# A helical minibinder on the loops of a Giardia F5/8 type C domain

The surface covered by the binder was a patch of loops on an F5/8 type C domain-containing protein from Giardia. Aromatic rings lay there among serines, asparagines and a glutamine, so that packing surfaces and hydrogen-bonding groups stood side by side.

Target sequence: MAGPLLPCNFGVAENGARVVDFSSQYHHNSGVQNLVRQDPSVCWFTSVYAPLPQHVVVDMGQPVCLTRVGIFLHGENSQNPRRISFACGPDPACPEPLAEMDLPHRGGDHLCTLPSPRMARFVRYTILENFGGSGAYTTGLQLYGVPAQ

Starting minibinder, 92 residues: PPLTEEEKKKLKALIKEALQVIKDVAGEIEDIDVEEIADKILDKVTDVADAKLKAAFLLIDLIDNIIKEHPEKMPQKQGKKLKEKVWNIIQG

Structure prediction before any mutation:
């Protein structure tokens, strides 16, 4: 059983992720639980006309040594995030800055390789800016790493 | 996978229903060609897995643009109600 540790996405429920806090959601079918489903037909969508920033906090279920962080977006519209950030920590306060990204107006995967691996159990994902819409959406979280020892 | 012709026809009908609701509320503010806009939205949706979600957000964008350009004629409160109706038509 002690094979090589291969990175996997700890931002998905299948690998233990759970949303433990959030700022808003628009509708029950566009709620925060969709961030951890890896289902391109659903998304987290914020409340409309609530000011940015908007955030969620995810418990990865275990300590993880993170190497890459990011998001997946299903398409291009005014609700796309333009600027996002990640913070992390051993508890839900997530006091440690992790990454900040300016995003092109494009669907698909948007990943940032961390300059060095970071140990964390909780991650706060924050949408700082969008492309002019009344809210912002995210289709999935990408929190790549290996279990910490 | 790509939408079949049957799936395109069904989605176009939902988009046109939503556009008609927008036109009923905002037609004196903005000229809305339901058929033309439905075709433009349908051209942007290529995968059945996320076609409804993409269409819903494009309709939300249309409403946001009307509010941005005509805030005195379509206040945010009225726009929010319109978005809820449109979302429910597309997403159920």
């Amino acid at each position: 059983m002690a094979g090589p540790l291969l990175p996997c996405n700890f931002g998905v429920a299948e690998n233990g992720a759970r949303v433990v806090d959030f700022s808003s959601q628009y509708h029950h079918n566009s709620g925060v639980q969709n961030l951890v489903r890896q289902d391109p037909s659903v998304c987290w969508f914020t409340s409309v006309y609530a000011p940015l920033p908007q955030h969620v906090v995810v418990d990865m279920g275990q300590p993880v040594c993170l190497t890459r962080v990011g998001i997946f977006l299903h398409g291009e519209n005014s609700q796309n995030p333009r600027r996002i950030s990640f913070a992390c920590g051993p508890d839900p306060a997530c006091p440690e800055p992790l990454a900040e990204m300016d995003l092109p107006h494009r669907g698909g995967d948007h990943l940032c390789t961390l300059p060095s691996p970071r140990m964390a159990r909780f991650v706060r994902y924050t949408i700082l800016e969008n492309f002019g819409g009344s809210g912002a959406y995210t289709t999935g979280l990408q929190l790549y790493g290996v279990p910490a020892q | 996978p790509p939408l079949t012709e049957e799936e395109k026809k069904k989605l176009k009908a939902l988009i046109k229903e939503a556009l008609q609701v927008i036109k009923d509320v905002a037609g004196e503010i903005e000229d809305i060609d339901v058929e033309e806009i439905a075709d433009k939205i349908l051209d942007k949706v290529t995968d059945v897995a996320d076609a409804k979600l993409k269409a819903a957000f494009l309709l939300i964008d249309l409403i946001d643009n009307i509010i941005k350009e005509h805030p005195e004629k379509m206040p945010q409160k009225q726009g929010k109600k319109l978005k809820e109706k449109v979302w429910n038509i597309i997403q159920g």

The binder's third helix ran from target Val42 and His74 toward Gln79 and Ser134, while its fourth helix lay against target Tyr26, Val48 and Tyr49. Structures and outcomes alike were computed rather than measured, each effect coming from a comparison of predicted interfaces. Every variant was made from, and ranked against, the best design so far, called the baseline.

## 1. Serine in place of Phe57

Phe57, on the binder's third helix, nestled among target Cys43, Phe45, His74, Asn77, Gln79 and Tyr137. Following the change to serine, the binder was predicted to bind more weakly. No reliable bound arrangement emerged. A small hydroxyl side chain probably left this largely aromatic hollow unfilled.

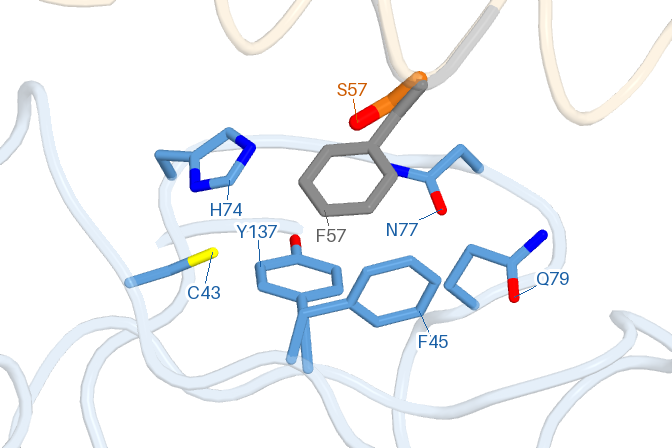
Serine (orange) in place of Phe57 (gray), overlaid on the baseline pose, with target Cys43, Phe45, His74 and Tyr137 among the residues in blue. Throughout, dashed lines are the polar contacts of just the one model drawn; some don't hold up in repeat predictions, and the text doesn't count them.

## 2. Tryptophan in place of Phe57

The same phenyl ring, seated against target Phe45 and Tyr137, gave way to a larger indole. Tryptophan made predicted binding weaker. The binder could not be placed with confidence, which suggested that aromatic character alone was insufficient and that the ring also had to fit.

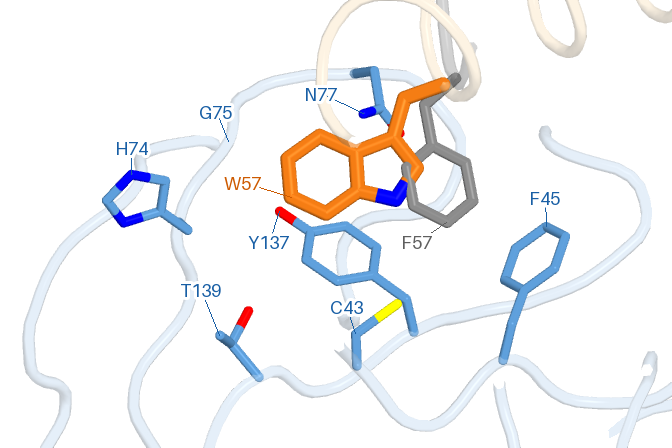
Tryptophan in place of Phe57, with target Phe45, His74, Tyr137 and Thr139.

## 3. Tyrosine in place of Asp61

Binder Asp61, a helical turn further along, rested against target Asn77 and Ser78 and hydrogen-bonded to Gln79 and the Ser78 backbone. The binder bearing tyrosine fell far below the baseline in the predictions. Its position on the target was uncertain. A bulky phenol presumably could not reproduce the close polar contacts of a short carboxylate.

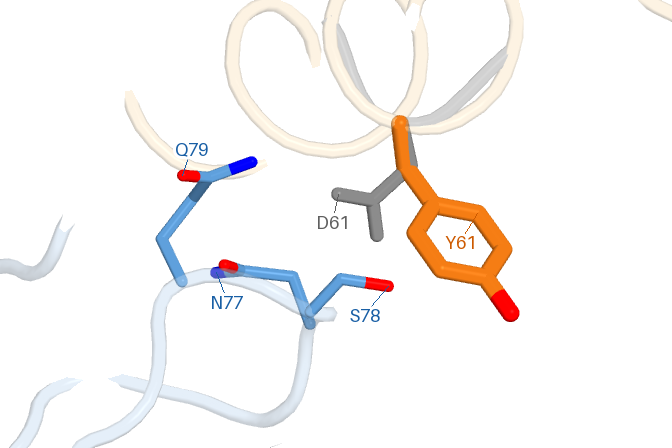
Tyrosine in place of Asp61, overlaid on the baseline pose, with target Asn77, Ser78 and Gln79.

## 4. Phenylalanine in place of Lys54

Lys54, also on the binder's third helix, leaned on target His74. Phenylalanine here was expected to weaken binding. The model gave no dependable pose. Although aromatic rings can stack on histidine, a rigid ring may have lacked room where a flexible lysine could bend aside.

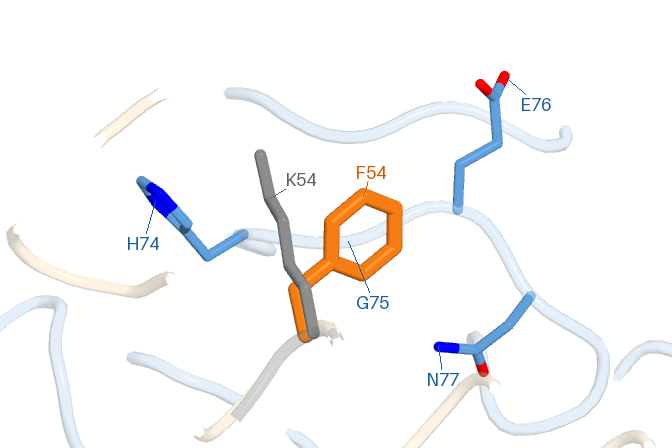
Phenylalanine in place of Lys54, with target His74, Gly75, Glu76 and Asn77.

## 5. Tyrosine in place of Lys54

The binder lysine beside target His74 was next exchanged for a ring carrying a hydroxyl. Following this change, the binder was predicted to bind far more weakly. Again its placement was unresolved. Ring bulk was a plausible cause, but no contacts were available to explain why tyrosine cost more than phenylalanine.

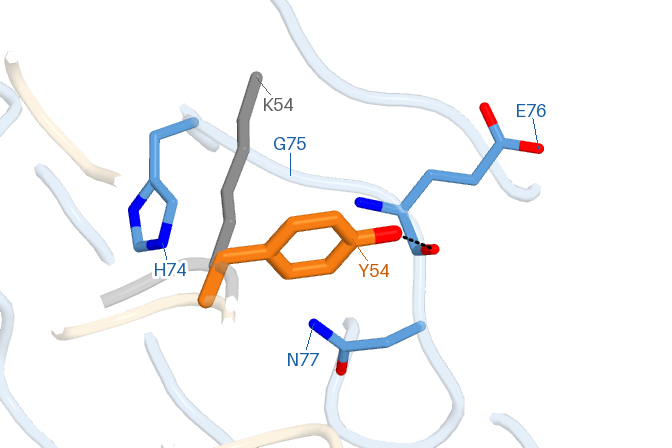
Tyrosine in place of Lys54, with target His74, Gly75, Glu76 and Asn77.

## 6. Threonine in place of Lys68

Binder Lys68 sat further along the third helix and made no persistent contact with the target. Threonine made modelled binding essentially no different, and the baseline was retained. The new residue likewise found no steady partner, which probably explained the tolerance. Binder Asp61 lost its packing against target Ser78 at no evident cost.

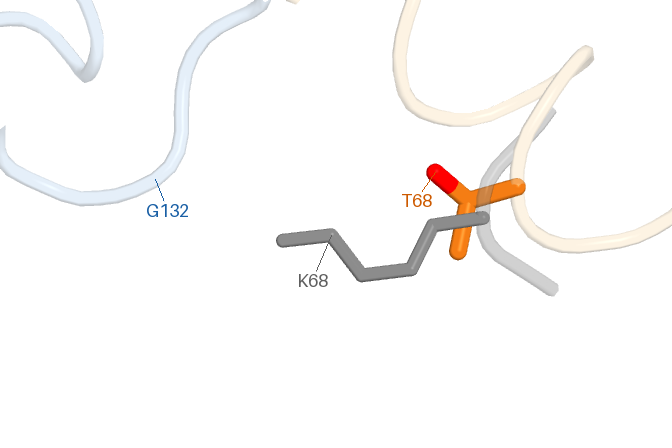
Threonine in place of Lys68, with target Gly132.

## 7. Valine in place of Lys54

Binder Lys54, lying against target His74, was replaced with a short, branched, uncharged residue. The binder bearing valine outperformed the baseline in the predictions, and the change was carried forward. Valine only grazed His74, so added contact did not explain the gain. Taken with the aromatic variants, the result suggested that little bulk was wanted beside this loop.

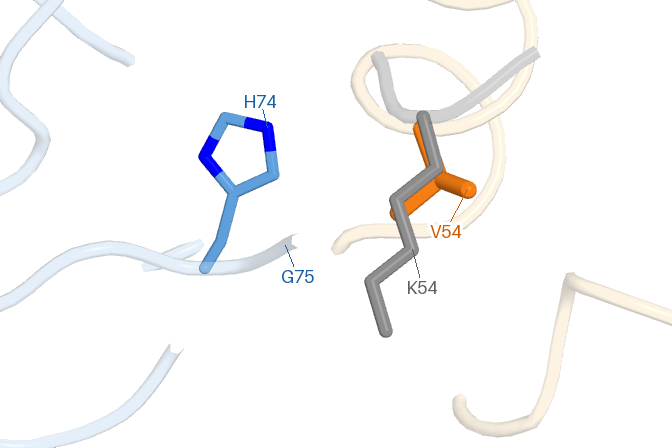
Valine in place of Lys54, with target His74 and Gly75.

## 8. Tyrosine in place of Asp64

In the new baseline, Asp64 of the binder's third helix hydrogen-bonded to target Gln79 and to the side chain and backbone of Ser134. Tyrosine was expected to weaken binding greatly. No trustworthy pose remained. The carboxylate had probably served as a compact acceptor for closely spaced donors, a role poorly suited to a long aromatic side chain.

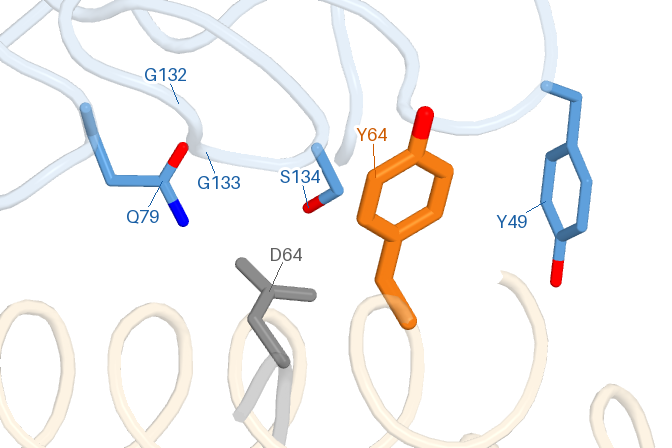
Tyrosine in place of Asp64, with target Tyr49, Gln79, Gly133 and Ser134.

## 9. Threonine in place of Asp61

Binder Asp61 lay against target Asn77 and now bonded to the Ser78 side chain as well as its backbone and Gln79. Following the change to threonine, the binder was predicted to bind far more weakly. Its bound position could not be established. Since small, polar threonine fared badly just as tyrosine had, the likely requirement was the carboxylate's charge and geometry.

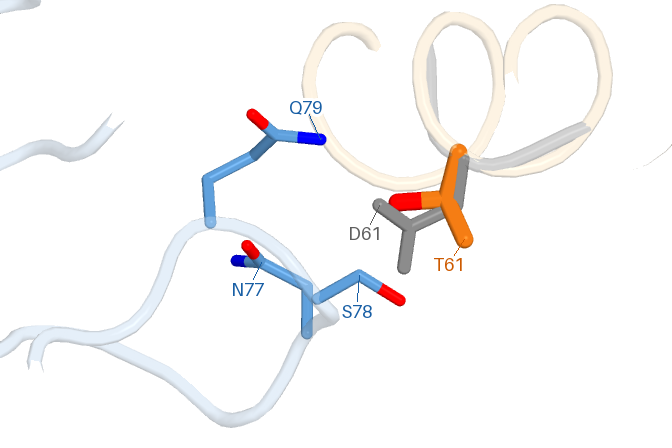
Threonine in place of Asp61, overlaid on the baseline pose, with target Asn77, Ser78 and Gln79.

## 10. Leucine in place of Phe57

A branched aliphatic side chain replaced the binder ring that reached from target Cys43 and Phe45 to His74 and Tyr137. Leucine made computed binding far weaker. It kept only the packing against Tyr137, and binder Asp61 and Asp64 lost their hydrogen bonds to target Gln79. A new bond from binder Asp50 to target His74 did not compensate. The ring apparently helped hold the neighbouring polar contacts in register.

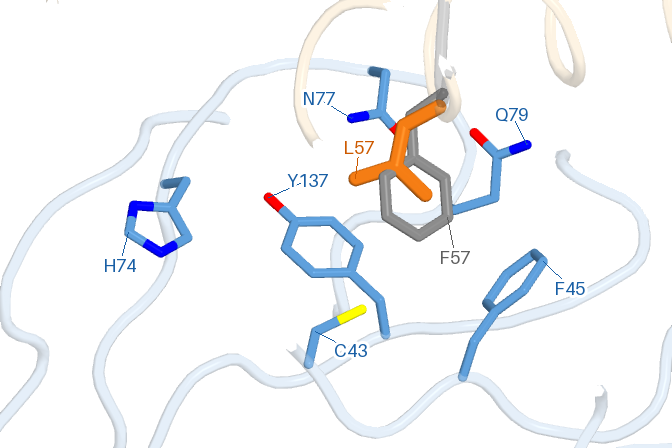
Leucine in place of Phe57, with target Phe45, His74, Gln79 and Tyr137.

## 11. Aspartate in place of Glu84

Glu84, on the binder's fourth helix, hydrogen-bonded to target Tyr26 through its own backbone. The binder bearing aspartate was predicted to outperform the baseline and took its place. Asp84 kept that bond and added side-chain bonds to target Tyr26 and Tyr49, the shorter chain probably placing the same charge more suitably. The gain came despite binder Lys80 losing its packing on target Val48 and binder Lys83 its bond to Tyr49.

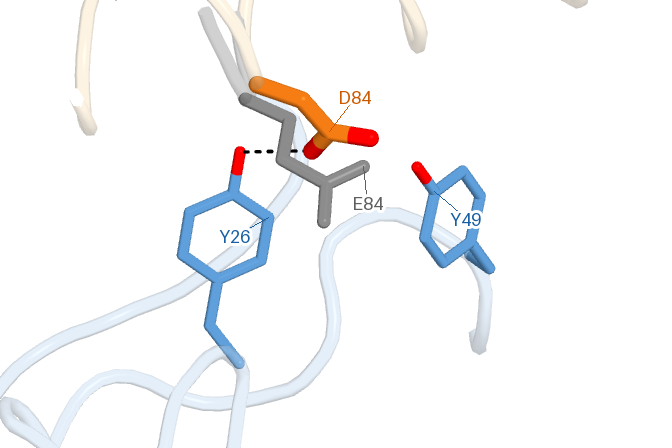
Aspartate in place of Glu84, with target Tyr26 and Tyr49.

## 12. Serine in place of Gly92

Gly92, at the binder's carboxyl terminus, brushed target Asn29. Serine was expected to weaken binding. It made no lasting contact with the target, and so small a difference in contacts did not account for the decline.

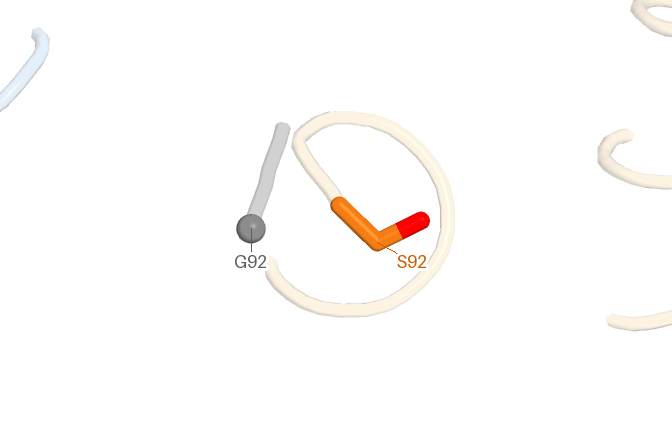
Serine in place of Gly92, with no target residue near enough to be drawn.

## 13. Methionine in place of Phe57

A flexible thioether replaced the binder's phenyl ring in the hollow bordered by target Cys43, His74 and Asn77. Following this change, the binder was modelled as binding more weakly. Methionine reached only target Phe45, Gln79 and Tyr137, while binder Asp61 lost its bonds to Gln79 and the target Ser78 backbone. With serine, tryptophan and leucine also ranking lower, the hollow seemed to select for phenylalanine's particular size and flat shape.

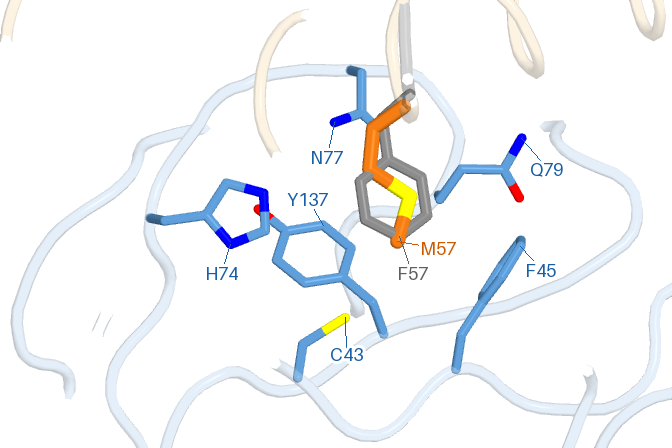
Methionine in place of Phe57, with target Phe45, His74, Gln79 and Tyr137.

## 14. Valine in place of Ile67

Binder Ile67, a third-helix residue without steady target contact, was shortened by one carbon. Valine made predicted binding far stronger, and the change joined the baseline. Val67 itself only skimmed target Tyr49. Nearby, binder Lys83 regained its bond to Tyr49, and binder Lys80 shifted its packing from Tyr49 back to target Val48. The smaller residue may have let the helices settle better against this loop, although these modest shifts did not fully explain so large a gain.

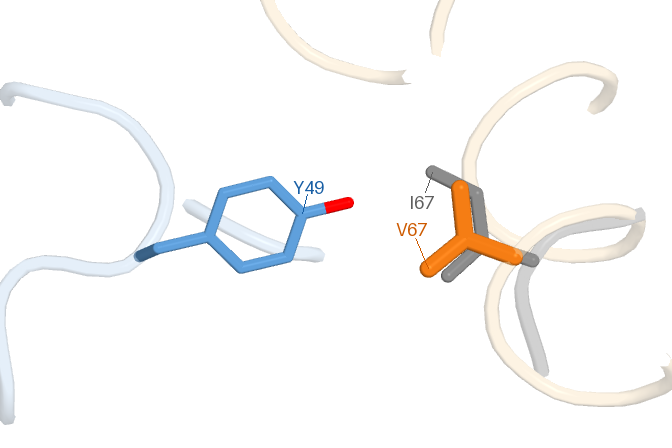
Valine in place of Ile67, with target Tyr49.

## 15. Tyrosine in place of Leu53

Leu53, early in the binder's third helix, covered target Val42, Cys43 and His74. The binder bearing tyrosine greatly underperformed the baseline in the predictions. Tyrosine retained those partners, reached target Ser41 and bonded to the backbone of target Asn29, but binder Phe57 lost its packing against His74. The larger ring may have won its extra contacts by disturbing the fit next door.

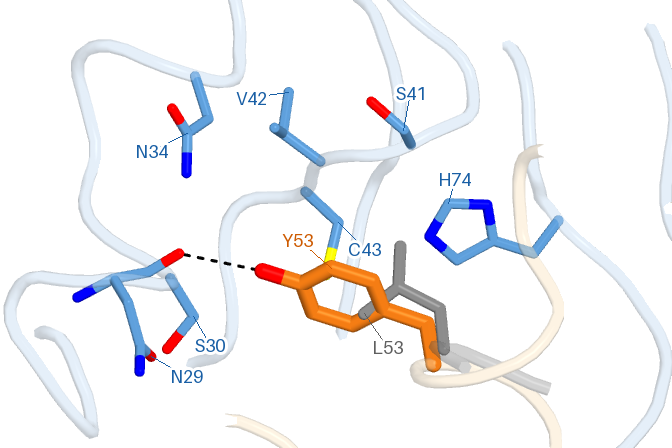
Tyrosine in place of Leu53, with target Asn29, Ser41, Val42, Cys43 and His74.

## 16. Tryptophan in place of Lys80

Lys80, on the binder's fourth helix, rested on target Val48. Tryptophan was expected to weaken binding. The indole also lay on Val48, and binder Asp84 gained a hydrogen bond to target His27, so the contacts left the result unexplained. Lysine's charge or flexibility may have mattered.

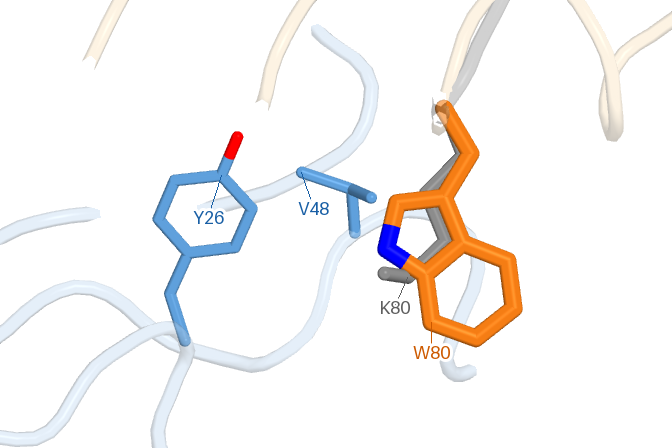
Tryptophan in place of Lys80, with target Tyr26 and Val48.

## 17. Arginine in place of Ile60

Binder Ile60, in the middle of the third helix, lightly touched target Phe45, Gln79 and Ser134. Following the change to arginine, the binder was predicted to bind far more weakly. Arginine bonded to target Tyr26 and pressed against Phe45. However, binder Asp61 lost its packing on target Ser78 and its bond to Gln79, and binder Asp64 its bond to the target Ser134 backbone. A long cation probably crowded or diverted these aspartates.

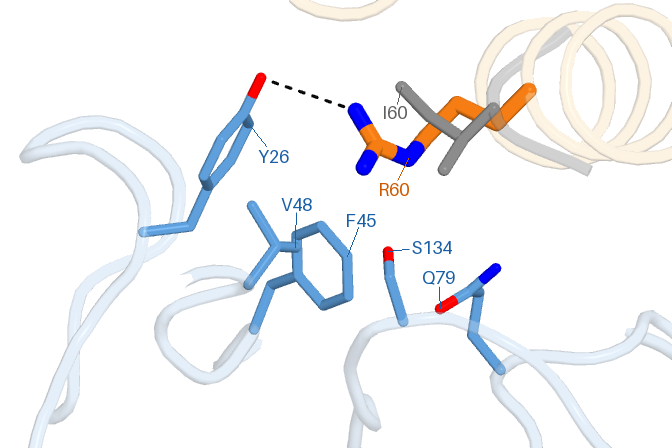
Arginine in place of Ile60, with target Tyr26, Phe45, Gln79 and Ser134.

## The final design and the target's preferences

The best design was that of trial 14, carrying valine in place of Lys54, valine in place of Ile67 and aspartate in place of Glu84. It ranked far above the start, and its interface was predicted with confidence.

Final sequence: PPLTEEEKKKLKALIKEALQVIKDVAGEIEDIDVEEIADKILDKVTDVADAKLVAAFLLIDLIDNIVKEHPEKMPQKQGKKLKDKVWNIIQG

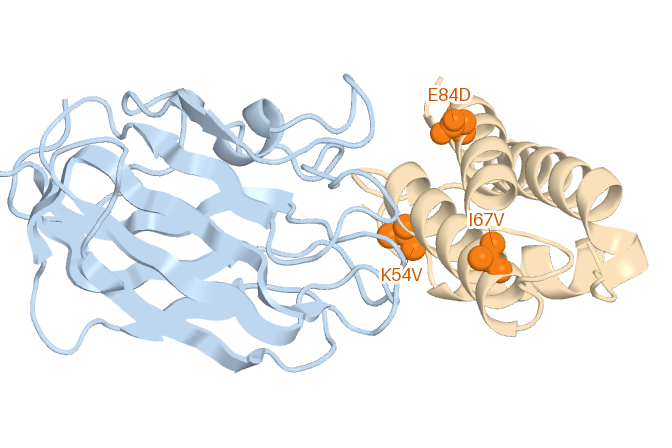
The final complex, with the target in pale blue, the binder in pale orange and side chains that differ from the start as orange spheres.

On the binder's third helix, the predictions favored a closely fitted nonpolar centre beside short carboxylates. Phenylalanine at position 57 filled the hollow around target Phe45 and Tyr137, with leucine at 53 covering target Val42 and Cys43. Aspartates at 61 and 64 tied the helix to target Ser78, Gln79 and Ser134. Around them, compact aliphatic residues were preferred: valine at 54 and 67, and isoleucine over arginine at 60.

On the fourth helix, the predictions favored aspartate at 84 beside target Tyr26 and lysine over tryptophan at 80, with glycine over serine at the terminus beyond. Binder Lys83 bonded to target Tyr49 and Ser134, and binder Trp87 lay among target Tyr26, His27, Ser30 and Phe45, although neither position was varied.

The predictions argued against replacing the binder's central phenylalanine or its neighbouring aspartates, against aromatic rings at 53 or 54, and against a long positive side chain at 60. New contacts brought no predicted benefit where they came at the expense of the central ring's fit or the hydrogen bonds around target Gln79.